Q: The target is an Rrf2 family transcriptional regulator from Paracoccus.

Target sequence: MKLTRYTDYALRALIYLAANDGGLTSIRQIADAHGISQNHLMKIVQDLGNAGFIKTVRGRHGGLRLARPAAEITIGQVVRHTEDDGAMVDCSTCRIAEGCGLPAVFAEAREAFVTVLDRCRLSDVARTPDAFRHLFAV

Starting binder: MKMTKDEYYKEMMKLLQAYKEEKGLSEEDYDDLLDAWFIIAIELGNKGTMEEIKEAFKKAKEEFEAEQ

Modelled complex:
Amino acid sequence: MKLTRYTDYALRALIYLAANDGGLTSIRQIADAHGISQNHLMKIVQDLGNAGFIKTVRGRHGGLRLARPAAEITIGQVVRHTEDDGAMVDCSTCRIAEGCGLPAVFAEAREAFVTVLDRCRLSDVARTPDAFRHLFAV
Amino acid sequence: MKMTKDEYYKEMMKLLQAYKEEKGLSEEDYDDLLDAWFIIAIELGNKGTMEEIKEAFKKAKEEFEAEQ
């Protein structure tokens, strides 16, 4: 399984929000902190808002915040959303799929990968960013 | 006709820059306007026409001006 740049940026945005002491954050602040274009980040934040990870607050003094407590968001929840195809292989077109051991091995590997991420809360990663960096060393 | 997300951004930045120059906004006030617009654009989603972009901009200006 390979995580996309989209997933990387989505996680960076969420971690930034989790590390902010519950205040409102601007898109410009997140973009500047991570060197991400504001246009690209706007698309990501829109998606995360629709998925229920980010809440928007209108007005001159508005901004972004987590829609749920950081302790209730797992890295696995985010990855499942941002990686819309979870299968490592597509067996629907494979002529040997029923007898092939390879899809089962990859499904187990994907399950192990996602299971590790399901144990990682956003709050835990926001306090220990080196641990988060390790998860994306792949 | 729907615009790409990059075309949306470019057209909105032109409108925002023109407003900054028209009103003589400070850099701080311009940053506040950008933040207000980004929130509205996020909530409205990808609208595919210039008219929808202009409407989103009008709403951002109204909210920005109302909260002086």
């Amino acid at each position: 399984m390979k995580l996309t740049r989209y997933t990387d940026y989505a996680l960076r945005a969420l971690i930034y929000l989790a590390a902010n002491d519950g205040g409102l954050t601007s898109i410009r602040q997140i973009a500047d902190a991570h060197g991400i274009s504001q246009n690209h980040l706007m698309k990501i934040v829109q998606d995360l808002g629709n998925a229920g990870f980010i809440k928007t607050v209108r007005g001159r003094h508005g901004g972004l915040r987590l829609a749920r407590p950081a302790a209730e968001i797992t890295i696995g929840q985010v990855v499942r959303h941002t990686e819309d195809d979870g299968a490592m292989v597509d067996c629907s077109t494979c002529r040997i799929a029923e007898g092939c051991g390879l899809p089962a091995v990859f499904a187990e590997a994907r399950e192990a990968f996602v299971t590790v991420l399901d144990r990682c809360r956003l709050s835990d990663v926001a306090r220990t960013p080196d641990a988060f960096r390790h998860l994306f060393a792949v | 006709m729907k615009m790409t997300k990059d075309e949306y951004y470019k057209e909105m930045m032109k409108l925002l820059q023109a407003y900054k120059e028209e009103k003589g906004l400070s850099e701080e006030d311009y940053d506040d306007l950008l933040d207000a617009w980004f929130i509205i654009a996020i909530e409205l989603g990808n609208k595919g026409t210039m008219e929808e972009i202009k409407e989103a901009f009008k709403k951002a200006k109204e909210e920005f001006e109302a909260e002086q």

All structures and binding outcomes here are computed predictions, with no experiments behind them.

The first candidate is N46S. Binder N46 sits in a loop and only grazes target Q46. Does the edit improve binding?

A: No, it is predicted to be roughly neutral. Serine grazes target Q46 just as asparagine does, which suggests that little depends on this contact. The starting binder stays.

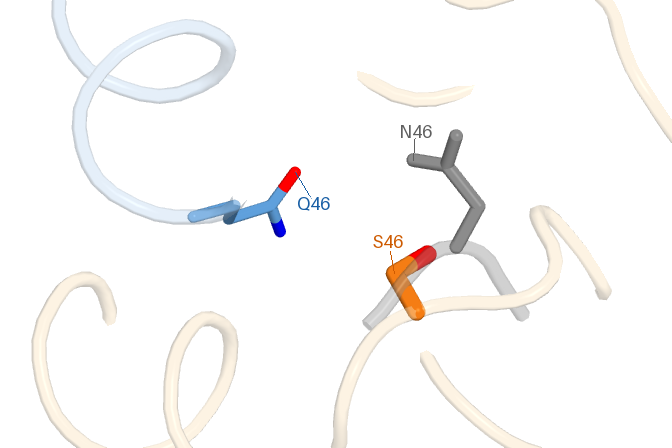
N46S beside target Q46, with the old side chain gray, the new one orange and the target's residues blue. The close-ups each come from a single predicted structure, whose polar contacts are dashed; the text counts only contacts that most of the models share.

Q: Binder M13, in helix 1, has no steady contact with the target. Would M13L be expected to raise or lower binding?

A: Raise it, most likely. Leucine settles against target Q38, N39 and M42. Other contacts shift too: binder L34 reaches target M42 and binder D35 hydrogen-bonds to the backbone of target I27, while binder D32 loses a salt bridge to target R60. Leucine is less flexible than methionine and may offer this target helix a steadier nonpolar surface. M13L is carried forward.

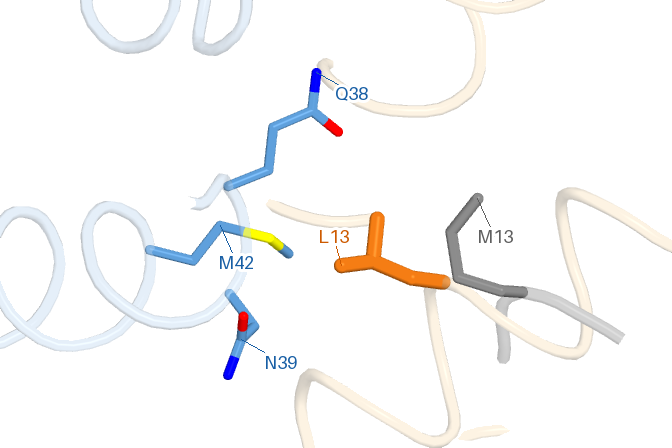
M13L with target Q38, N39 and M42.

Q: E52S+F64L changes helix 3, where binder E52 has no steady target contact and binder F64 just brushes target R60. True or false: this candidate and the best design so far bind about equally?

A: False; the candidate is predicted to bind better. Binder L64 rests against target R60 and hydrogen-bonds to it through its own backbone, while binder S52 stays off the interface. The contacts point toward the leucine, but neither edit is tested alone, so the credit cannot be assigned. Both are kept.

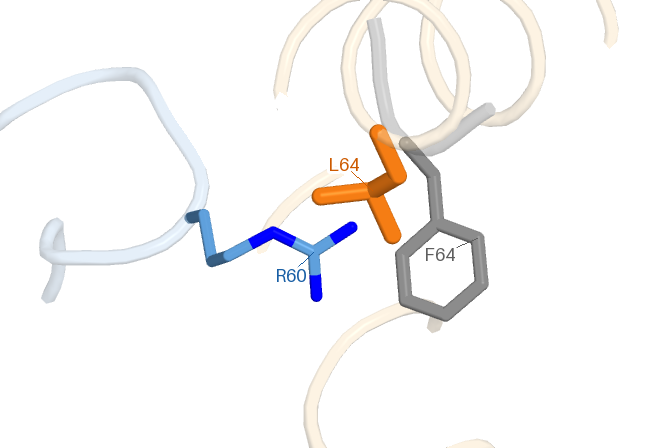
F64L with target R60.

Q: Binder F38, in helix 2, lies against target I27, M42 and V45. Is F38Y an upgrade?

A: No, a predicted downgrade. Tyrosine keeps target I27 and M42 and hydrogen-bonds to target Q38, but leaves target V45. Helix 2 gains some contacts while helix 1 loses some, including the hydrogen bond from binder Y9 to target Q46. Accommodating a hydroxyl at this nonpolar patch may shift the binder unfavorably.

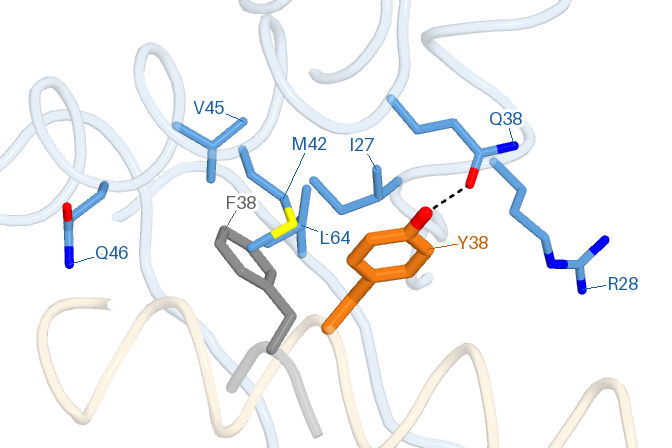
F38Y among target I27, Q38, M42 and V45.

Q: Binder L13 touches target Q38, N39 and M42, and binder F38 covers target I27, M42 and V45. What's the likely effect of L13F+F38A?

A: A predicted loss in binding. Binder F13 reaches only target N39, and binder A38 keeps target I27 and M42 but not V45. A ring may fit poorly at position 13, and alanine may leave a hollow at 38, though either edit could account for the loss.

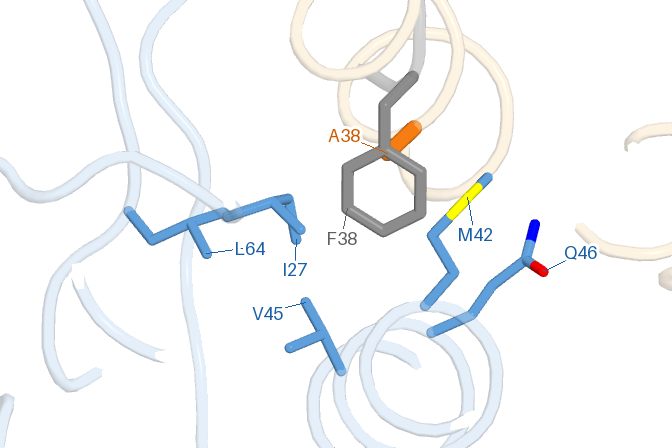
F38A with target I27, M42 and V45.

Q: Binder I42, in helix 2, leans on target Q46. Is I42L deleterious to binding?

A: No, it is predicted to be advantageous. Leucine still leans on target Q46. Elsewhere, binder E63 gains a hydrogen bond to the backbone of target G59, and binder M12 loses touch with target M42. These contacts don't clearly explain the gain, although leucine generally suits a helix better than isoleucine does. I42L is carried forward.

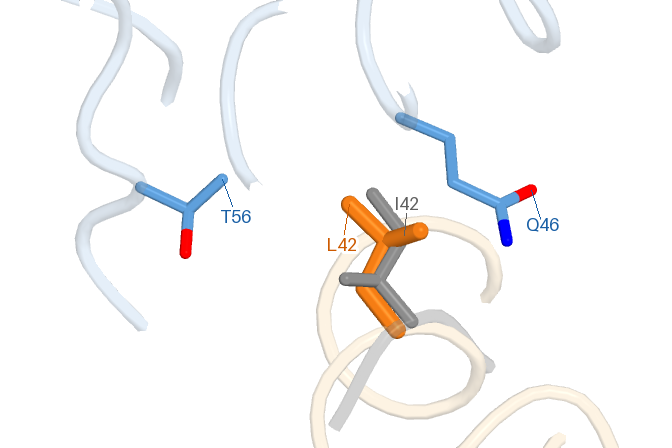
I42L with target Q46 and T56.

Q: Binder E63, in helix 3, forms a salt bridge with target R58 and sits against target G59, hydrogen-bonding to its backbone. Does E63N improve binding?

A: No, it makes predicted binding worse. Asparagine only skims target R58. Being shorter and uncharged, it cannot form the salt bridge and probably falls short of the target loop's backbone.

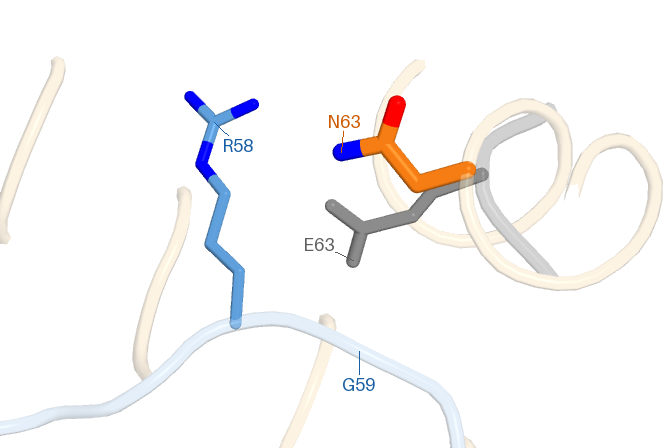
E63N with target R58 and G59.

Q: Next door, binder L64 rests on target R60 and makes a backbone hydrogen bond to it. Relative to the best design so far, would L64D be expected to raise or lower binding?

A: Most likely lower it, and by a lot. The candidate has no reliable predicted placement on the target, so its contacts can't be described. An acid near arginine sounds attractive, but aspartate gives up leucine's nonpolar surface and is a poor helix former, either of which might be responsible.

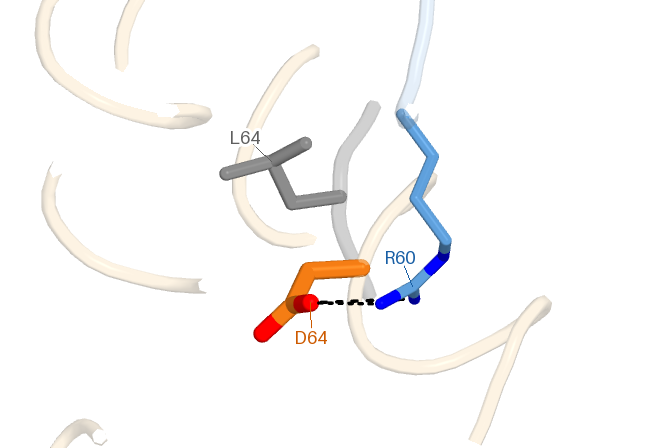
L64D with target R60.

Q: Binder D32, in helix 2, makes a salt bridge with target R60. The claim is that D32I binds about as well as the best design so far. True or false?

A: False; it is expected to bind better. Isoleucine lies against target R60, and binder M12 regains target M42, though binder L64 loses its backbone hydrogen bond. Arginine has a hydrocarbon stem as well as a charged tip, and covering it may be worth more here than a salt bridge that competes with water. D32I is kept.

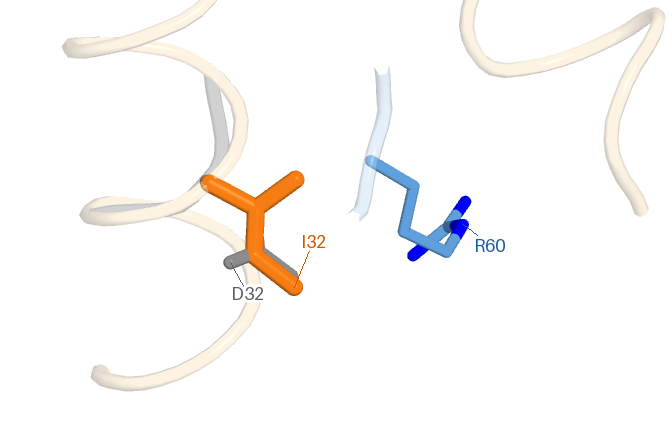
D32I with target R60.

Q: Binder I39, also in helix 2, nestles against target T56, R58 and G63. Is I39W an upgrade?

A: No, it is a large predicted downgrade. Tryptophan contacts the target's V45, T56 and L64, with a hydrogen bond to T56. New contacts appear near the start of helix 2, but binder I40 and E43 stop packing against target R58. The bulky ring probably cannot fit isoleucine's space without displacing the helix.

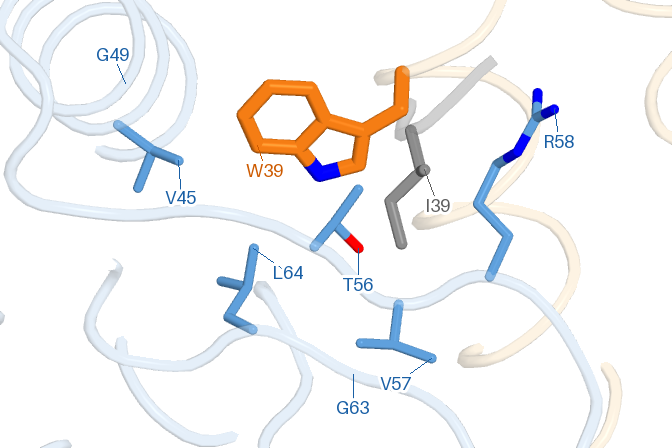
I39W among target V45, T56, R58, G63 and L64.

Q: In helix 1, binder D6 hydrogen-bonds to target N39 and lies against target K43 in a salt bridge, while binder L13 touches target Q38, N39 and M42. What's the likely effect of D6K+L13H?

A: Binding is predicted to weaken. Binder K6 hardly reaches target N39 or K43. Binder H13 keeps leucine's partners and adds a hydrogen bond to target Q38, but binder Y9 and K10 no longer pack against target N39. Repulsion between binder K6 and target K43 is plausible, as is a cost for burying polar histidine; this pair doesn't separate them.

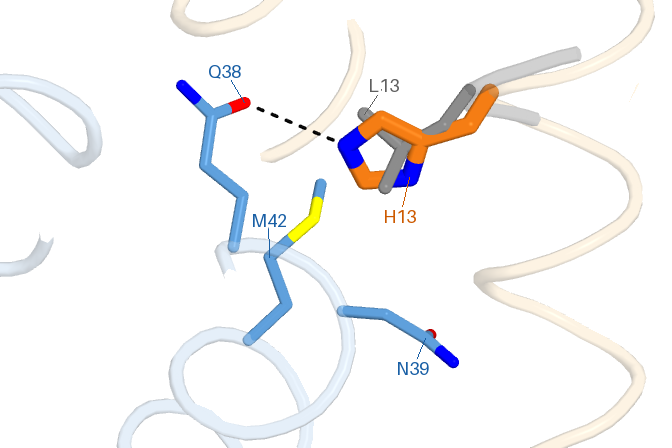
L13H with target Q38, N39 and M42.

Q: Binder Q68, at the tail of the chain, touches target R60. Is Q68E deleterious?

A: No, it is predicted to be neutral. Glutamate forms a salt bridge with target R60, but at a presumably mobile, exposed chain end, that may be worth no more than the contact it replaces. The binder keeps Q68.

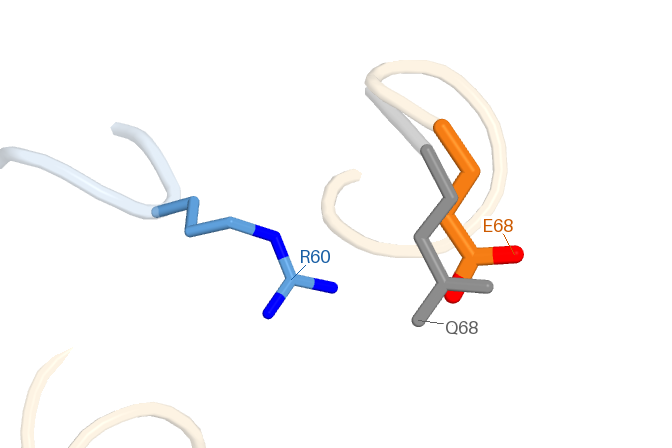
Q68E with target R60.

Q: Binder Y9, in helix 1, spreads across target N39, M42 and K43 and hydrogen-bonds to target Q46. Does Y9L improve binding?

A: No, predicted binding is far worse, and no dependable bound arrangement emerges. Leucine has neither the broad ring nor the hydroxyl, so it seems that being nonpolar is not enough at this position.

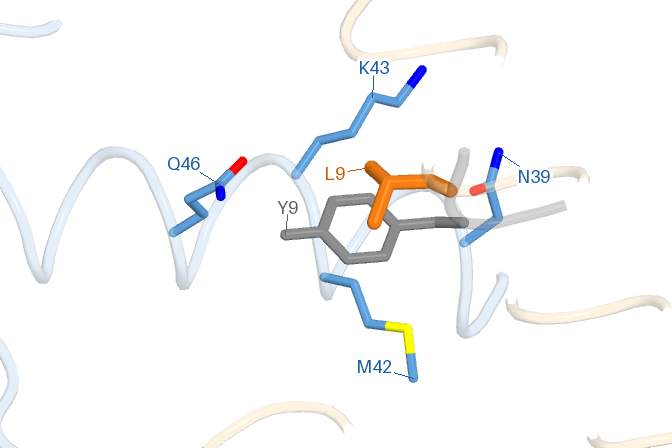
Y9L with target N39, M42, K43 and Q46.

Q: Binder K5, in helix 1, lies along target K43 and Q46. Binder E67, in helix 3, touches target G59 and R60 and hydrogen-bonds to the latter's backbone. Would K5Y+E67S be expected to raise or lower binding?

A: Lower it sharply, most likely. Binder Y5 merely grazes target Q46, and binder S67 retains only its packing against target R60. Binder E63 also loses its hold on target G59. Contacts thin out in two separate regions, which may explain the size of the loss, but each edit's share is unknown.

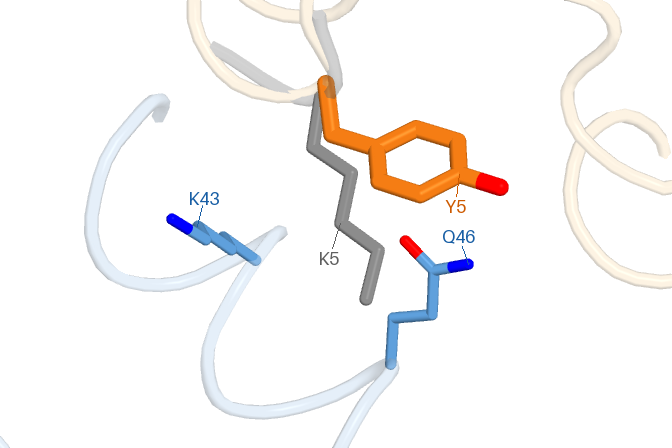
K5Y with target K43 and Q46.

Q: Binder L42 leans on target Q46 from helix 2. True or false: L42K and the best design so far bind about equally?

A: False; the candidate is predicted to bind far worse, and it cannot be placed on the target with confidence. Since both isoleucine and leucine are accommodated here, the likely trouble is a charge in a sheltered spot that favors a nonpolar side chain.

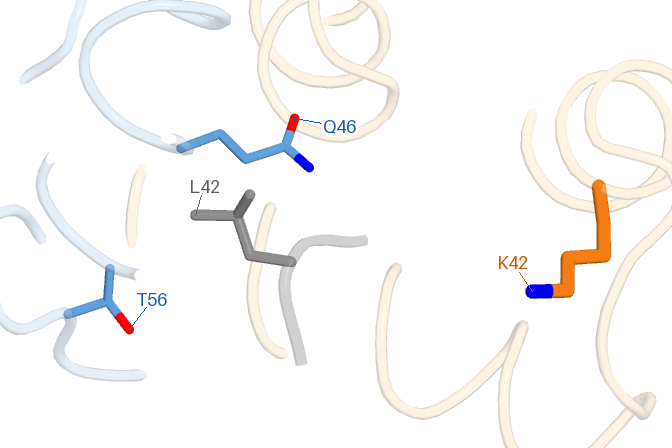
L42K laid onto the earlier design's pose, with target Q46 and T56.

Q: Binder D6 has its hydrogen bond to target N39 and its salt bridge with target K43. Is D6W an upgrade?

A: No, it is modelled as a downgrade. Tryptophan touches target K43 but makes neither polar interaction. Binder K5 gains a salt bridge with target D47, while binder K10 loses target N39 and binder E63 loses target G59. Bulk seems a poor substitute for a well-placed acid.

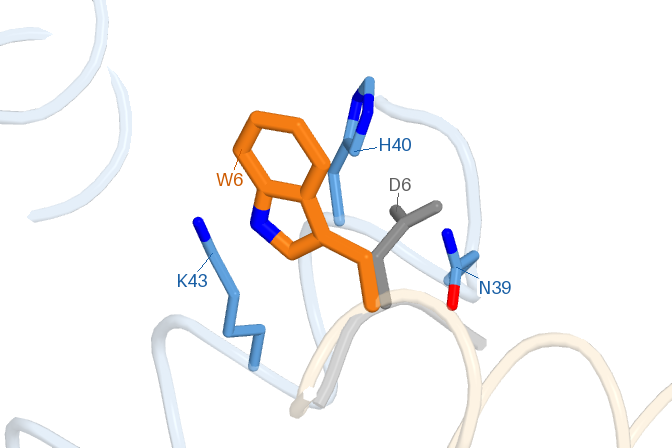
D6W with target N39, H40 and K43.

Q: Binder D35, in helix 2, sits against target S26 and hydrogen-bonds to the backbone of target I27. What's the likely effect of D35Q?

A: A loss in binding is expected. Glutamine keeps those contacts and adds target G63 and a hydrogen bond to the backbone of target T25, while binder L34 comes away from target I27. The contacts alone don't explain the loss; perhaps the short, charged aspartate allows a closer fit.

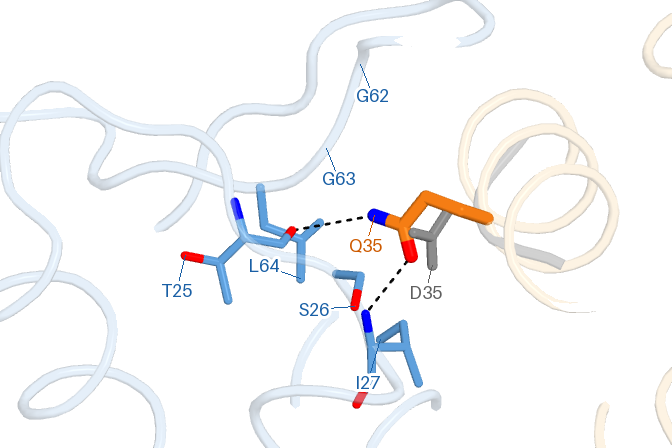
D35Q with target T25, S26, I27 and G63.

Q: One helical turn earlier, binder D31 rests against target R28 and forms a salt bridge with it. Is D31E deleterious?

A: Yes, it is predicted to be deleterious. Glutamate makes the same contacts with target R28, but binder L34 again loses target I27. The longer side chain may nudge the helix away from that packing, though the evidence is thin.

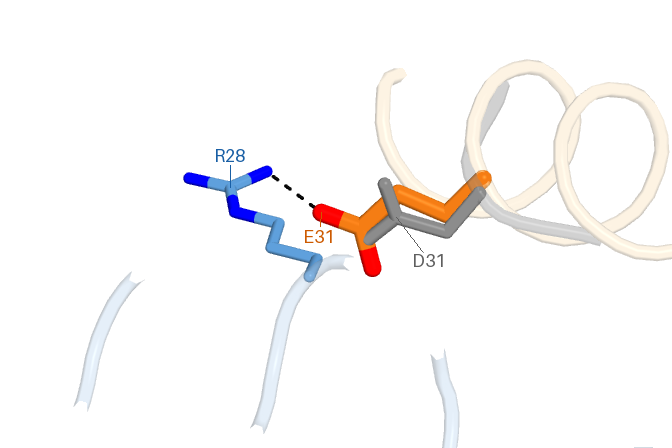
D31E with target R28.

Q: Binder Y9 covers target N39, M42 and K43 and hydrogen-bonds to target Q46. Does Y9Q improve binding?

A: No, it makes predicted binding much worse. Glutamine keeps the hydrogen bond but packs only against target M42, and binder D6, K10 and L13 each lose some packing too. Taken with Y9L, this suggests that the broad aromatic ring helps seat helix 1, and that a hydrogen bond alone cannot replace it.

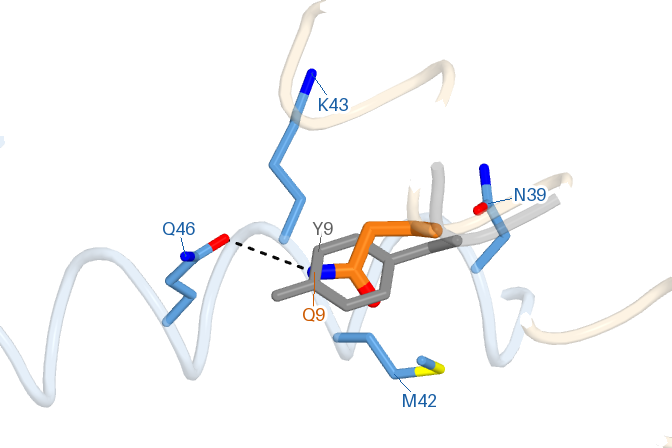
Y9Q with target N39, M42, K43 and Q46.

Q: Which design comes out best overall?

A: The one carrying M13L+D32I+I42L+E52S+F64L. It is predicted to bind far better than the starting binder, and its interface is modelled with confidence.

Its sequence: MKMTKDEYYKEMLKLLQAYKEEKGLSEEDYDILLDAWFIIALELGNKGTMESIKEAFKKAKEELEAEQ

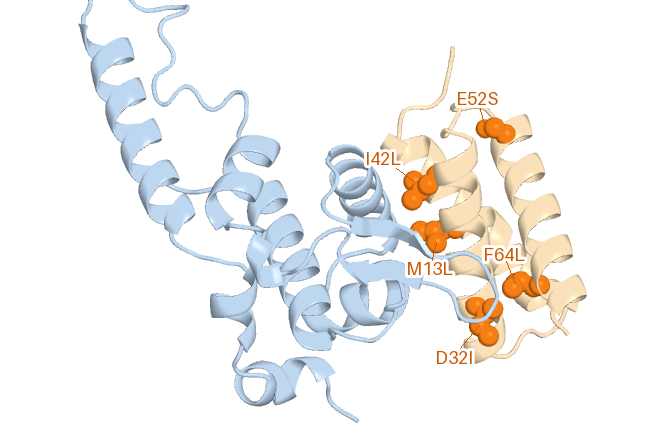
The whole final complex, with the target pale blue, the binder pale orange and the side chains that differ from the start as orange spheres.

Q: What does this target want from a binder?

A: Along the target helix bearing Q38, N39, M42, K43, V45 and Q46, the predictions favor well-fitted aromatic and nonpolar side chains: tyrosine at binder position 9, leucine at 13 and 42, and phenylalanine at 38. Beside them, binder D6 complements target K43. At target S26, I27 and R28, they favor short aspartates at binder positions 31 and 35 over the longer replacements tried.

Around target T56 and the loop from R58 to R60, they favor a mixture. Binder I39 fits against the strands, binder I32 and L64 give target R60 nonpolar cover, and binder E63 pairs with target R58. Binder E63 and E67 also hydrogen-bond to the loop's backbone, although the value of binder E67, like that of binder K5, rests on a paired edit.

The predictions argue against lysine at binder position 42, aspartate at 64, tryptophan at 39, a hydroxyl on the ring at 38, and removal of the ring at 9 or the acids at 6 and 63. The edits tried at binder loop positions 46 and 68 make little difference. Overall, the predictions favor preserving close packing and well-placed acids over adding a hydrogen bond or salt bridge that disturbs the neighboring fit.